# A Helical Minibinder on a Halomonas GGDEF Domain: Case Study of an Acidic Helical Surface

The target is a GGDEF domain-containing protein from Halomonas, shown here as a single chain that may be one domain of it. GGDEF domains are best known as the enzymes that make the bacterial messenger cyclic di-GMP. The binder is a minibinder of 90 residues.

Target sequence: MGNRSALHQDVAAYSGRSIGLILVDIDFFKQYNDALGHPEGDRLLRLLANLLGDALGAEATLYRLGGDEFAALLPCPTDQALTQYCEALQVELEAAQFSHPAHPDNKDVTLSIGGARFVADANSFAMAYEAADKALYQVKTAGRDGWQVTASA

Starting binder sequence: MTEEEAREAVQIGVLLHRIYLRYPVHGLEASAEIFLRHAEAVDDVRRIVEAYANDPGVDPRDRRIFRRLANFFARLRENYLRLYREALRR

The two are predicted to dock like this:
């Protein structure tokens, strides 16, 4: 799984194409680690990486941006396709029913997801990232456990 | 339905969701009849998962998943019907 540098570099390979950027945060991951320990936190990260791959498919490239943060780049010809991929993540996650004993809302593991669709070029990634990050922030502010997408940059 | 049967139905529904998401017909050159057949097939799936979504004997977590699947297949049916009507005008 690539890192932030790989994410930035890989956008160039899509130049001229319509792509989606999906940012994913694990809700209350600190509380998960505090309750279960870091080895179980690492296991959850591996389970979620597999879930992202299964839900988004072989054309998606996955990245780990931080301790509890993932990203995906994938071909995305329409805004509807982006919302369908975000909904697919939600469906797959809910079906997996990964336990979170310390979730403040007494739920299984939940994610906050923000997405943006853009035409890849030399200058478009930074605006697309900021748009996806804003969508992600809005999900967190609205109560987590969900997704939002923002209009293409 | 048993808890095991509900979980199996969830997994089958999730698999169908992946297949239709990854292999959409809407971008292909298909006959009007193919679009109509797909609209009917996904509506059959929608009816089944919606019945599970409304079944109080099914675990609430699984009912939420069935509701999401029902919504997806309802929208997919509408898309196939639109493509069917467009193909009839060609």
């Amino acid at each position: 799984m690539g890192n932030r540098s790989a994410l930035h570099q890989d956008v160039a390979a899509y130049s001229g194409r319509s792509i989606g950027l999906i940012l994913v945060d694990i809700d209350f991951f600190k509380q998960y680690n505090d309750a279960l320990g870091h080895p179980e936190g690492d296991r959850l990260l591996r389970l979620l990486a597999n879930l992202l791959g299964d839900a988004l498919g072989a054309e998606a490239t996955l990245y780990r941006l931080g301790g509890d943060e993932f990203a995906a780049l994938l071909p995305c010809p329409t805004d509807q396709a982006l919302t369908q991929y975000c909904e697919a993540l939600q469906v797959e996650l809910e079906a997996a029913q990964f336990s979170h004993p310390a979730h403040p809302d007494n739920k299984d593991v939940t994610l906050s997801i923000g997405g943006a669709r853009f035409v890849a070029d030399a200058n478009s990634f930074a605006m697309a990232y900021e748009a996806a990050d804003k969508a992600l922030y809005q999900v967190k502010t609205a109560g987590r456990d969900g997704w939002q997408v923002t209009a293409s940059a | 339905m048993t808890e095991e049967e509900a979980r199996e139905a969830v997994q089958i529904g999730v698999l169908l969701h992946r297949i239709y998401l990854r292999y959409p017909v809407h971008g292909l050159e298909a006959s009007a009849e193919i679009f109509l057949r797909h609209a009917e097939a996904v509506d059959d799936v929608r009816r089944i998962v919606e019945a599970y979504a409304n079944d109080p004997g099914v675990d609430p977590r699984d009912r939420r998943i069935f509701r999401r699947l029902a919504n997806f297949f309802a929208r997919l049916r509408e898309n196939y019907l639109r493509l069917y009507r467009e193909a009839l005008r060609r």

The structures described here, and the differences in binding between variants, are the output of a computational model; none of them has been measured.

The site is mostly helical. Its centre is the target stretch from Gln80 to Ala95, where small alanines and Val91 lie among glutamines and several glutamates (Glu87, Glu92, Glu94). Around it lie Asp54 and Ala55, the loop residues Pro77 and Thr78, and a more distant edge with Gln97, Lys107, Asp108 and Asp145. The surface is therefore largely acidic, with small nonpolar patches. The starting binder meets it with helices 1 and 3. From helix 1, Val10 and Val14 pack on the target, His17 and Leu21 sit near its helical centre, and Arg7, Arg18 and Arg22 reach polar or acidic partners. From helix 3, Arg61 and Arg68 form salt bridges, Asp62 hydrogen-bonds to Gln97, and Ile65 packs on Glu94 and Ala95.

1. The first variant carries one mutation, Ile65→Val, in helix 3 of the binder. Ile65 packs on the target's Glu94 and Ala95, and valine keeps the branched, nonpolar character in a slightly smaller side chain. The variant comes out far ahead in the prediction and becomes the reference. Val65 packs on the same two residues, so the contacts do not explain the size of the gain; a better fit for the smaller side chain is possible, but only an inference.

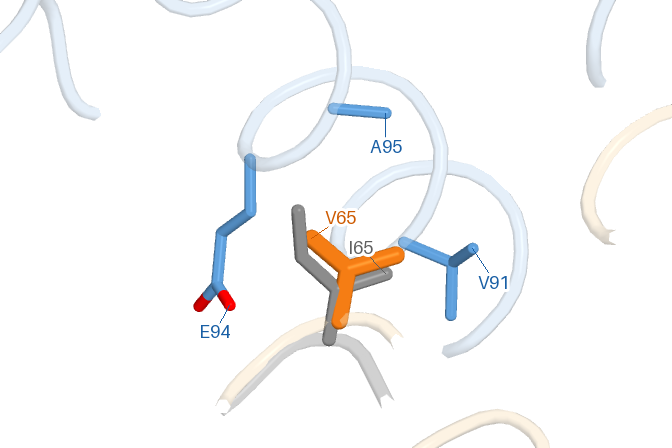
Close-up of Ile65→Val with target residues Val91, Glu94 and Ala95; the old side chain is gray, the new one orange and the target's residues blue. Throughout, dashed lines are the polar contacts of just the one model drawn; the text goes by what most predictions agree on, which may be fewer bonds.

2. Three mutations are combined next: Arg7→Phe, Arg61→Asn and Val65→Arg. In the reference, Arg7 hydrogen-bonds to the backbone of the target's Ala95 and packs on Gln97, Arg61 packs on Gln97 and forms a salt bridge with Asp108, and Val65 packs on Glu94 and Ala95. The predicted effect is strongly negative, and the reference stands. The model does not settle on a reliable placement, so there are no new contacts to interpret. Losing two positive charges beside an acidic edge probably hurts, though the harm cannot be assigned to any one mutation.

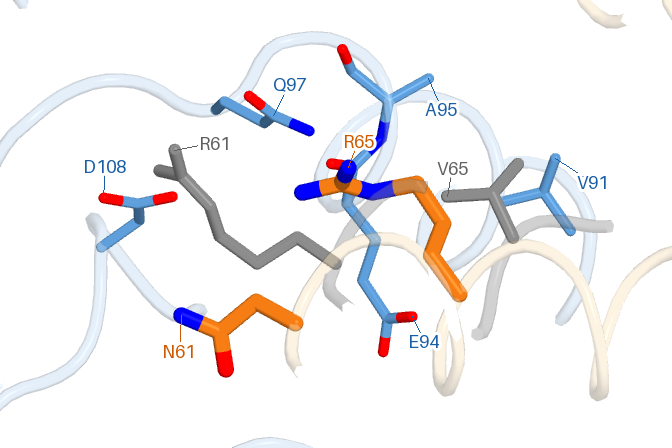
Close-up of Val65→Arg and Arg61→Asn, with the variant laid onto the earlier design's pose, and target residues Val91, Glu94, Ala95, Gln97 and Asp108.

3. Val25→Ala trims a residue near the end of helix 1 that has no steady contact with the target. This variant comes out behind, by a plain margin, and is not carried forward. The binder shifts on the surface. Arg7 exchanges its bond to the Ala95 backbone for one to Gln97, and Phe72 now packs on Glu87 and Val91, while His17 leaves Val91 and Arg22 loses its hydrogen bond to the backbone of Asp54. As residue 25 does not touch the target in either pose, its effect is presumably indirect.

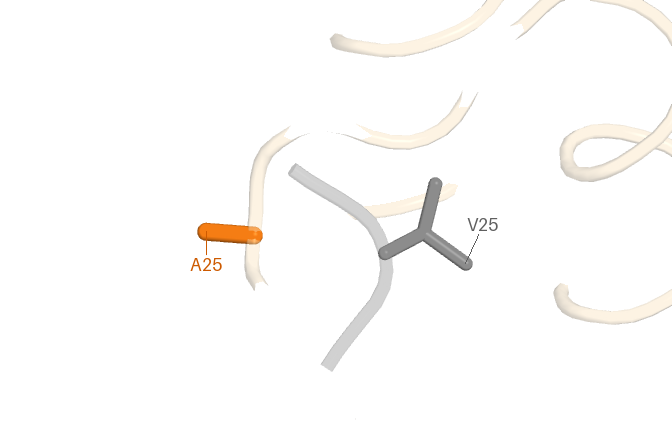
Close-up of Val25→Ala, with no target residue close enough to be drawn.

4. Here Leu21→Phe, Asp62→Phe and Val65→Tyr are made together, placing three aromatic rings in the binder. In the reference, Leu21 packs on the target's Gln84 and Tyr85, Asp62 hydrogen-bonds to Gln97, and Val65 packs on Glu94 and Ala95. In the prediction the variant falls far behind, leaving the reference unchanged. Its placement is too uncertain for contacts to be read. Three bulkier side chains may be more than this closely packed surface can absorb, but the set does not show which of them matters.

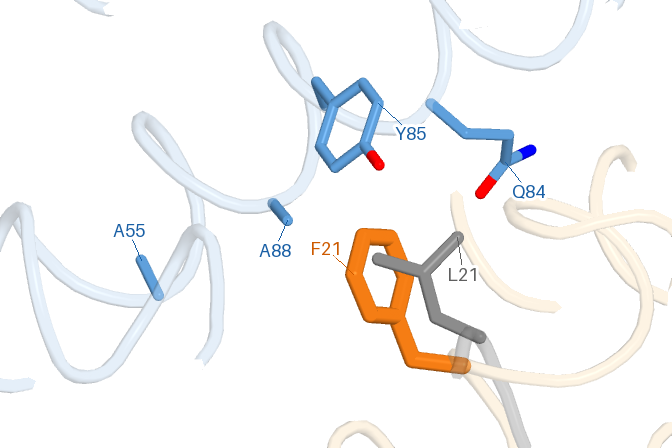
Close-up of Leu21→Phe with target residues Ala55, Gln84, Tyr85 and Ala88.

5. Asp62→Glu keeps the negative charge in helix 3 and lengthens the side chain by one carbon. Asp62 hydrogen-bonds to the target's Gln97. Small as the change looks, the predicted effect is strongly negative, and the reference is kept. Glu62 finds no steady partner. Arg7 also loses the Ala95 backbone, Val10 its packing on Ala95, and Arg18 its packing on Asp54; new contacts from His17 to Glu92, Arg64 to Glu94 and Arg68 to Asp145 do not make up for this. The longer side chain seems to suit this pose poorly.

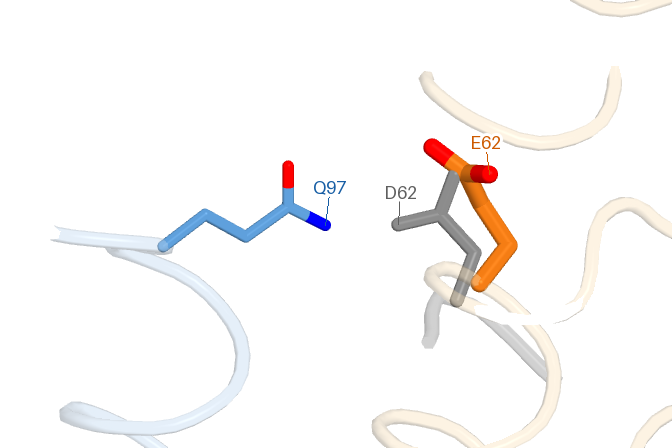
Close-up of Asp62→Glu with target residue Gln97.

6. Arg7→Ile, early in helix 1, is tested alone. Arg7 hydrogen-bonds to the backbone of the target's Ala95 and packs on Gln97. The variant comes out far behind, so arginine stays. No dependable pose emerges, and the new contacts remain unknown. The likely reason is that isoleucine, nonpolar and uncharged, cannot form the hydrogen bond that arginine makes here.

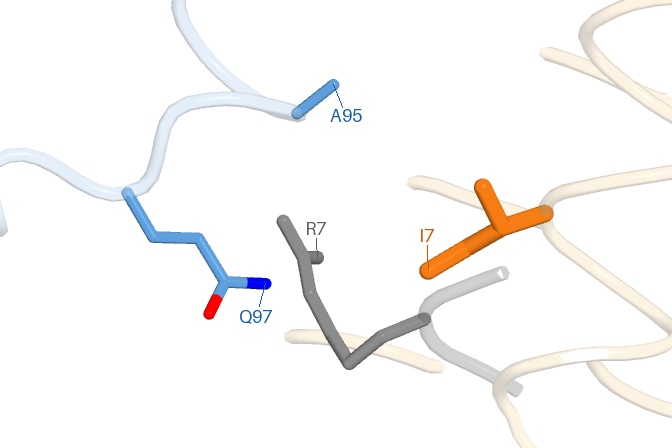
Close-up of Arg7→Ile, with the variant laid onto the earlier design's pose, and target residues Ala95 and Gln97.

7. This variant joins Arg22→Val in helix 1 to Arg64→Gln and Val65→Ala in helix 3. Arg22 hydrogen-bonds to the backbone of the target's Asp54 and Ala55, Arg64 forms a salt bridge with Glu94, and Val65 packs on Glu94 and Ala95. The prediction puts it far behind, and none of the three is carried forward. Val22 and Gln64 have no steady contacts, and Ala65 only grazes Gln97. The pose moves: His17 gains the backbone of Gln84 and Tyr20 gains Gln80, but Arg68 loses its salt bridge with Glu87. Removing two positive charges from an acidic surface is a plausible cause, though the mutations are not separated.

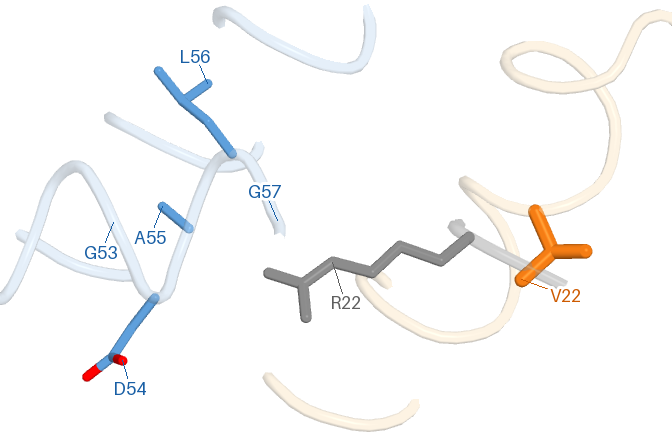
Close-up of Arg22→Val with target residues Gly53, Asp54, Ala55, Leu56 and Gly57.

8. Pro24→Phe and Val25→Ala, at the end of helix 1, are combined with Phe72→Ser in helix 3. In the reference, neither Pro24 nor Val25 has a steady contact, and Phe72 only brushes the target's Gln84. The variant comes out ahead by a plain margin, and all three mutations enter the reference. The pose shifts. Ala25 now lies lightly against Pro77 and Ala81, and Ser72 against Glu87 and Val91, while Phe24 still has no steady contact. Arg7 turns to Gln97, and His17 hydrogen-bonds to the backbone of Gln84. Val25→Ala came out behind when made alone, so the gain depends on its companions, but their shares cannot be divided.

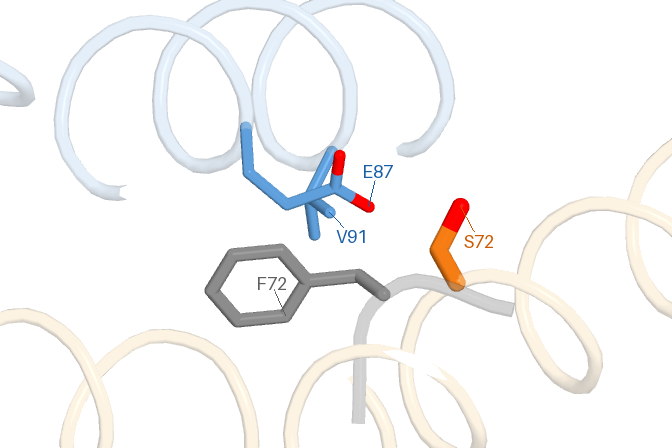
Close-up of Phe72→Ser, with the old binder laid onto the new pose, and target residues Glu87 and Val91.

9. Asp62→Glu returns, now in the shifted pose, where Asp62 only grazes the target's Gln97. This time the predicted effect is neutral, and aspartate is retained. Glu62 does hydrogen-bond to Gln97, but Asn79 loses its hydrogen bond to Gln84. One gain may simply offset the other. The same mutation was strongly unfavorable in the earlier pose, so its effect depends on how the binder sits.

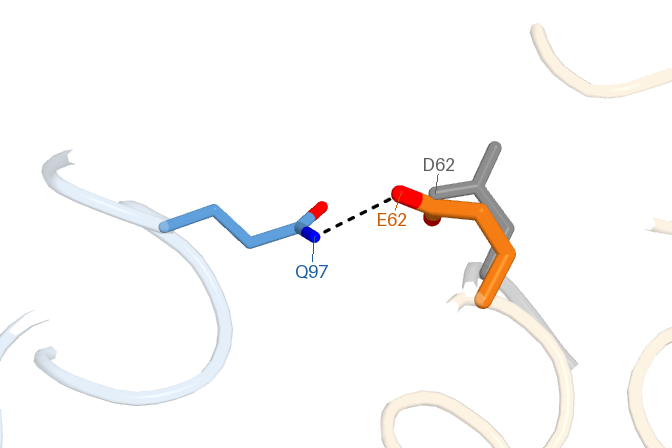
Close-up of Asp62→Glu with target residue Gln97.

10. Arg7→Pro, Tyr20→Val and Asn79→His are made together. Arg7 hydrogen-bonds to the target's Gln97, Tyr20 packs on Gln84, and Asn79 both packs on and hydrogen-bonds to Gln84. Far behind in the prediction, the variant leaves the reference in place. Pro7 and Val20 have no steady contacts, and His79 packs on Glu87 instead. Phe24 gains Ala81 and Gln84, but His17 loses the backbone of Gln84, and His26 loses Pro75 and Tyr85. Proline generally disrupts a helix, which may contribute, but the trial cannot separate it from the other two changes.

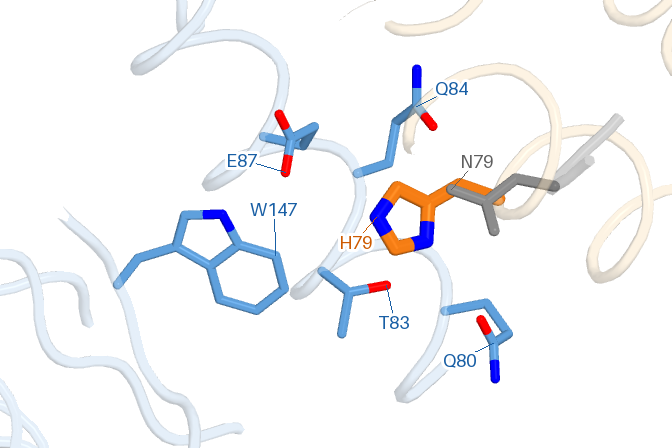
Close-up of Asn79→His with target residues Gln80, Thr83, Gln84, Glu87 and Trp147.

11. Another helix 1 set combines Arg7→Ile, Tyr20→Phe and Leu21→Ile. Arg7 hydrogen-bonds to the target's Gln97, Tyr20 packs on Gln84, and Leu21 packs on Gln84 and Tyr85. The predicted effect is negative, plainly but not severely, and the reference holds. Phe20 and Ile21 keep the packing of the residues they replace, whereas Ile7 has no steady contact. Asn79 also loses Gln84. The missing polar contact at position 7 is a reasonable suspect, not a proven one.

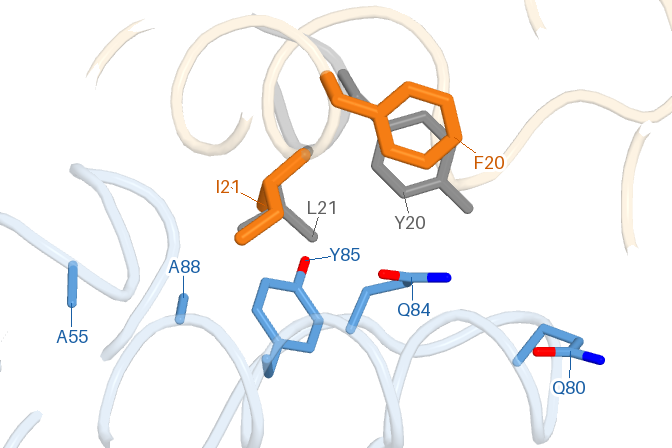
Close-up of Leu21→Ile and Tyr20→Phe with target residues Ala55, Gln80, Gln84, Tyr85 and Ala88.

12. Val65→Tyr is now tried by itself in helix 3. In the current pose, Val65 packs on the target's Gln97. The variant comes out level with the reference, and valine is kept. Tyr65 packs on Ala95 as well as Gln97 and hydrogen-bonds to the backbone of Ala95. These extra contacts bring no predicted advantage, and nothing in the interface shows why. Tyrosine is at least tolerated here.

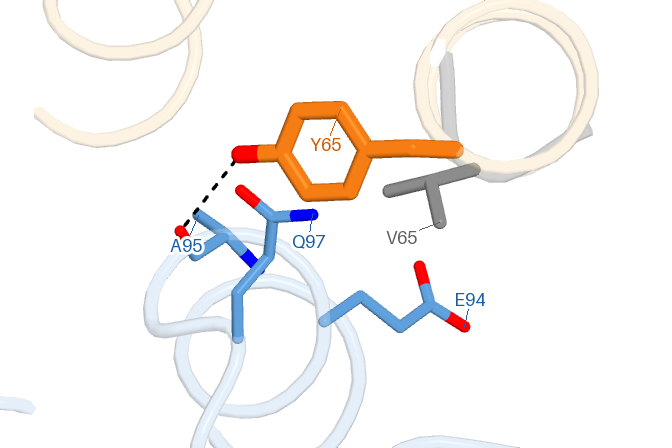
Close-up of Val65→Tyr with target residues Glu94, Ala95 and Gln97.

13. Phe35→Glu replaces a large aromatic side chain with a charged one in helix 2, where Phe35 has no steady contact with the target. The predicted effect is positive, by a plain margin, and Glu35 joins the reference. It does not touch the target either. Elsewhere, Arg18 gains a hydrogen bond to the backbone of Asp54 and Phe24 packs on Pro77 and Ala81, while His26 gives up Pro75 and Tyr85. Any benefit must be indirect, and the contacts do not reveal how it arises.

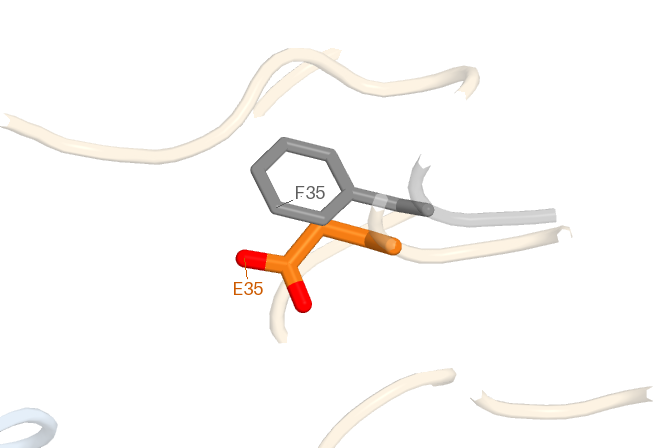
Close-up of Phe35→Glu, with no target residue close enough to be drawn.

14. Arg18→Leu, Leu28→Met and Leu69→Ala are introduced together. Arg18 packs on the target's Asp54, hydrogen-bonds to its backbone and forms a salt bridge with Glu92; Leu28, in a loop, just reaches Pro77; Leu69 packs on Glu94 and Ala95. The variant drops far behind in the prediction and is set aside. Its pose is not reliable enough to describe. Leucine cannot replace arginine's charge between two acidic residues, a likely contributor, although the loss of bulk at position 69 may matter too.

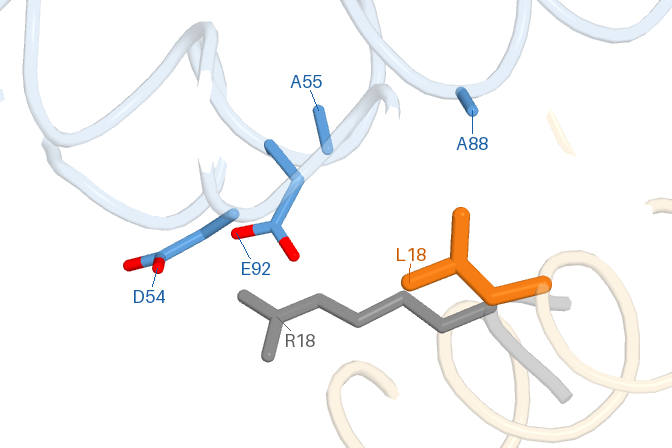
Close-up of Arg18→Leu with target residues Asp54, Ala55, Ala88 and Glu92.

15. His17→Ala reduces a central helix 1 side chain to a methyl group. His17 hydrogen-bonds to the backbone of the target's Gln84 and packs on Gln84 and Ala88. On its own, this mutation puts the variant far behind, and histidine remains. Ala17 still packs on Ala88, but the contacts with Gln84 are gone. Arg18 loses the Asp54 backbone, Ala25 loses the hydrogen bond from its own backbone to Tyr85, and Glu29 no longer packs on Thr78. The likely reason is that alanine has no polar group to replace the imidazole.

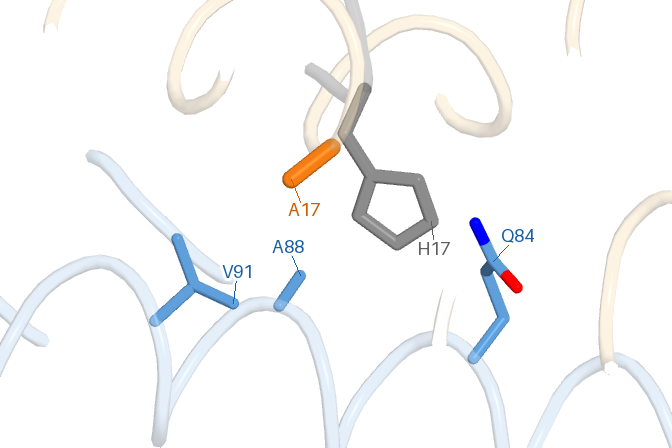
Close-up of His17→Ala with target residues Gln84, Ala88 and Val91.

16. Val10→Gln exchanges a nonpolar side chain in helix 1 for a longer, polar one. Val10 rests only lightly on the target's Ala95. The predicted effect is nevertheless strongly negative, and valine stays. Gln10 touches Ala95 just as lightly, but the pose shifts: His17 loses both its hydrogen bond and its packing at Gln84, and Tyr20 leaves Gln84 too. Leu69 gains Val91. A polar group facing a small nonpolar residue may be what unsettles the fit.

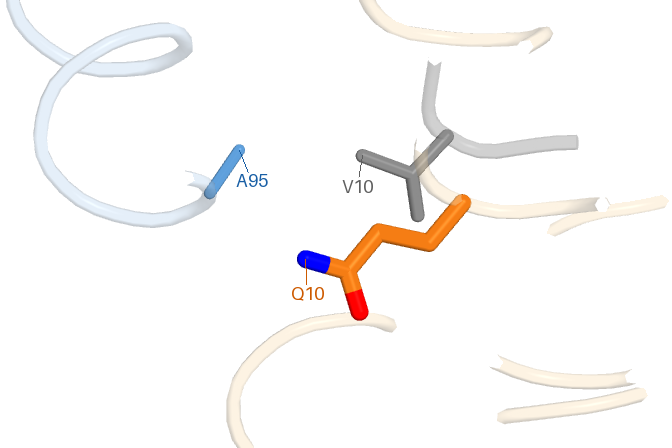
Close-up of Val10→Gln with target residue Ala95.

17. Val65→Tyr is repeated in the reference that now contains Glu35. Val65 again packs on the target's Gln97. Once more the variant is predicted to perform about the same, and valine is kept. Tyr65 forms the same hydrogen bond to the Ala95 backbone and packs on Ala95 and Gln97, while Ser72 loses its packing on Val91. That loss may offset part of the gain. The agreement between the two tests suggests that position 65 accepts either side chain in this pose.

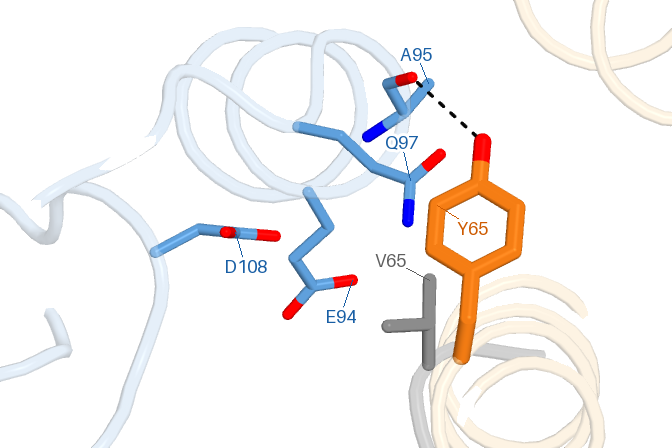
Close-up of Val65→Tyr with target residues Glu94, Ala95, Gln97 and Asp108.

18. Leu21→Gln puts a polar amide in the middle of helix 1. Leu21 packs on the target's Gln84 and Tyr85. The variant comes out far behind, and leucine is retained. Gln21 hydrogen-bonds to the backbone of Ala55 and still packs on Tyr85, but no longer on Gln84. The binder's Tyr80 now reaches Gln84, while His17 and Arg18 lose their backbone hydrogen bonds and Tyr20 its packing. One new hydrogen bond apparently does not repay the lost nonpolar packing.

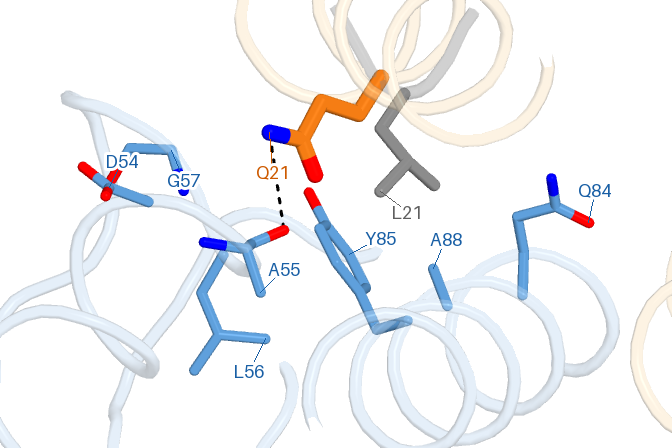
Close-up of Leu21→Gln with target residues Asp54, Ala55, Leu56, Gly57, Gln84, Tyr85 and Ala88.

The best design overall is the reference after Phe35→Glu. It differs from the starting binder by Pro24→Phe, Val25→Ala, Phe35→Glu, Ile65→Val and Phe72→Ser, and it is predicted to bind far better than the start.

Final binder sequence: MTEEEAREAVQIGVLLHRIYLRYFAHGLEASAEIELRHAEAVDDVRRIVEAYANDPGVDPRDRRVFRRLANSFARLRENYLRLYREALRR

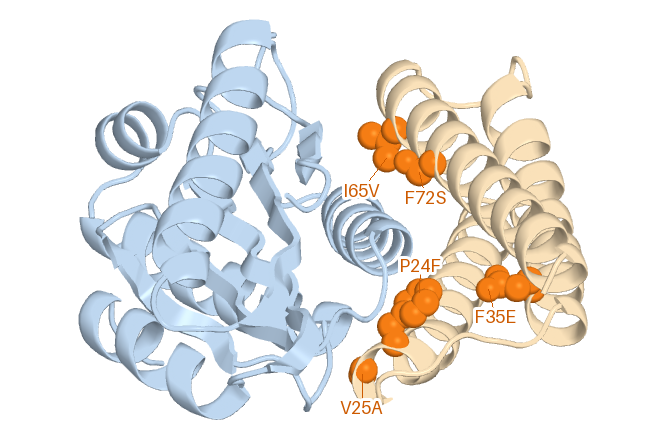
The whole final complex, with the target pale blue, the binder pale orange and the side chains that differ from the start shown as orange spheres.

What this target wants, as far as the predictions go, is a nonpolar core framed by positive charge. In helix 1, position 21 favors a nonpolar side chain: glutamine alone costs a great deal, while isoleucine preserves the packing within a set that still falls behind. Position 10 also favors valine over glutamine, despite its light contact. Position 17 favors histidine, which bonds to the backbone of Gln84 and packs beside Ala88. Tyr20 packs on Gln84, but its replacements were tested only in company.

Arginine suits the acidic rim. At position 7, isoleucine alone is strongly unfavorable in the early pose, and every set that removes this arginine also falls behind. Arg18 links Asp54 and Glu92, and Arg61 pairs with Asp108; each was replaced only within a losing set, so their individual value is likely rather than shown. Arg68 and Arg75 form salt bridges with acidic residues in the final model but were never varied, and Arg68 also lies close to the like-charged Lys107.

In helix 3, position 65 favors valine over isoleucine in the starting pose and tolerates tyrosine in the later one. Leu69 adds nonpolar packing on Glu94 and Ala95, though its loss was tested only alongside others. At the end of helix 1, Phe24 and Ala25 pack around Pro77, Ala81, Tyr85 and Glu59 in the final model; they are best regarded as a group with Ser72, because Ala25 alone is unfavorable. Glu35 helps in the prediction without touching the target.

The predictions advise against putting polar side chains at positions 10 and 21, trimming His17, or giving up arginine at position 7. They also warn against judging a mutation by its new contacts alone: Tyr65 gains several without any predicted benefit, and Glu62 is harmful in one pose and neutral in another. A change is best judged in the pose where it will be used, and by what the neighboring residues lose as well as by what the new side chain gains.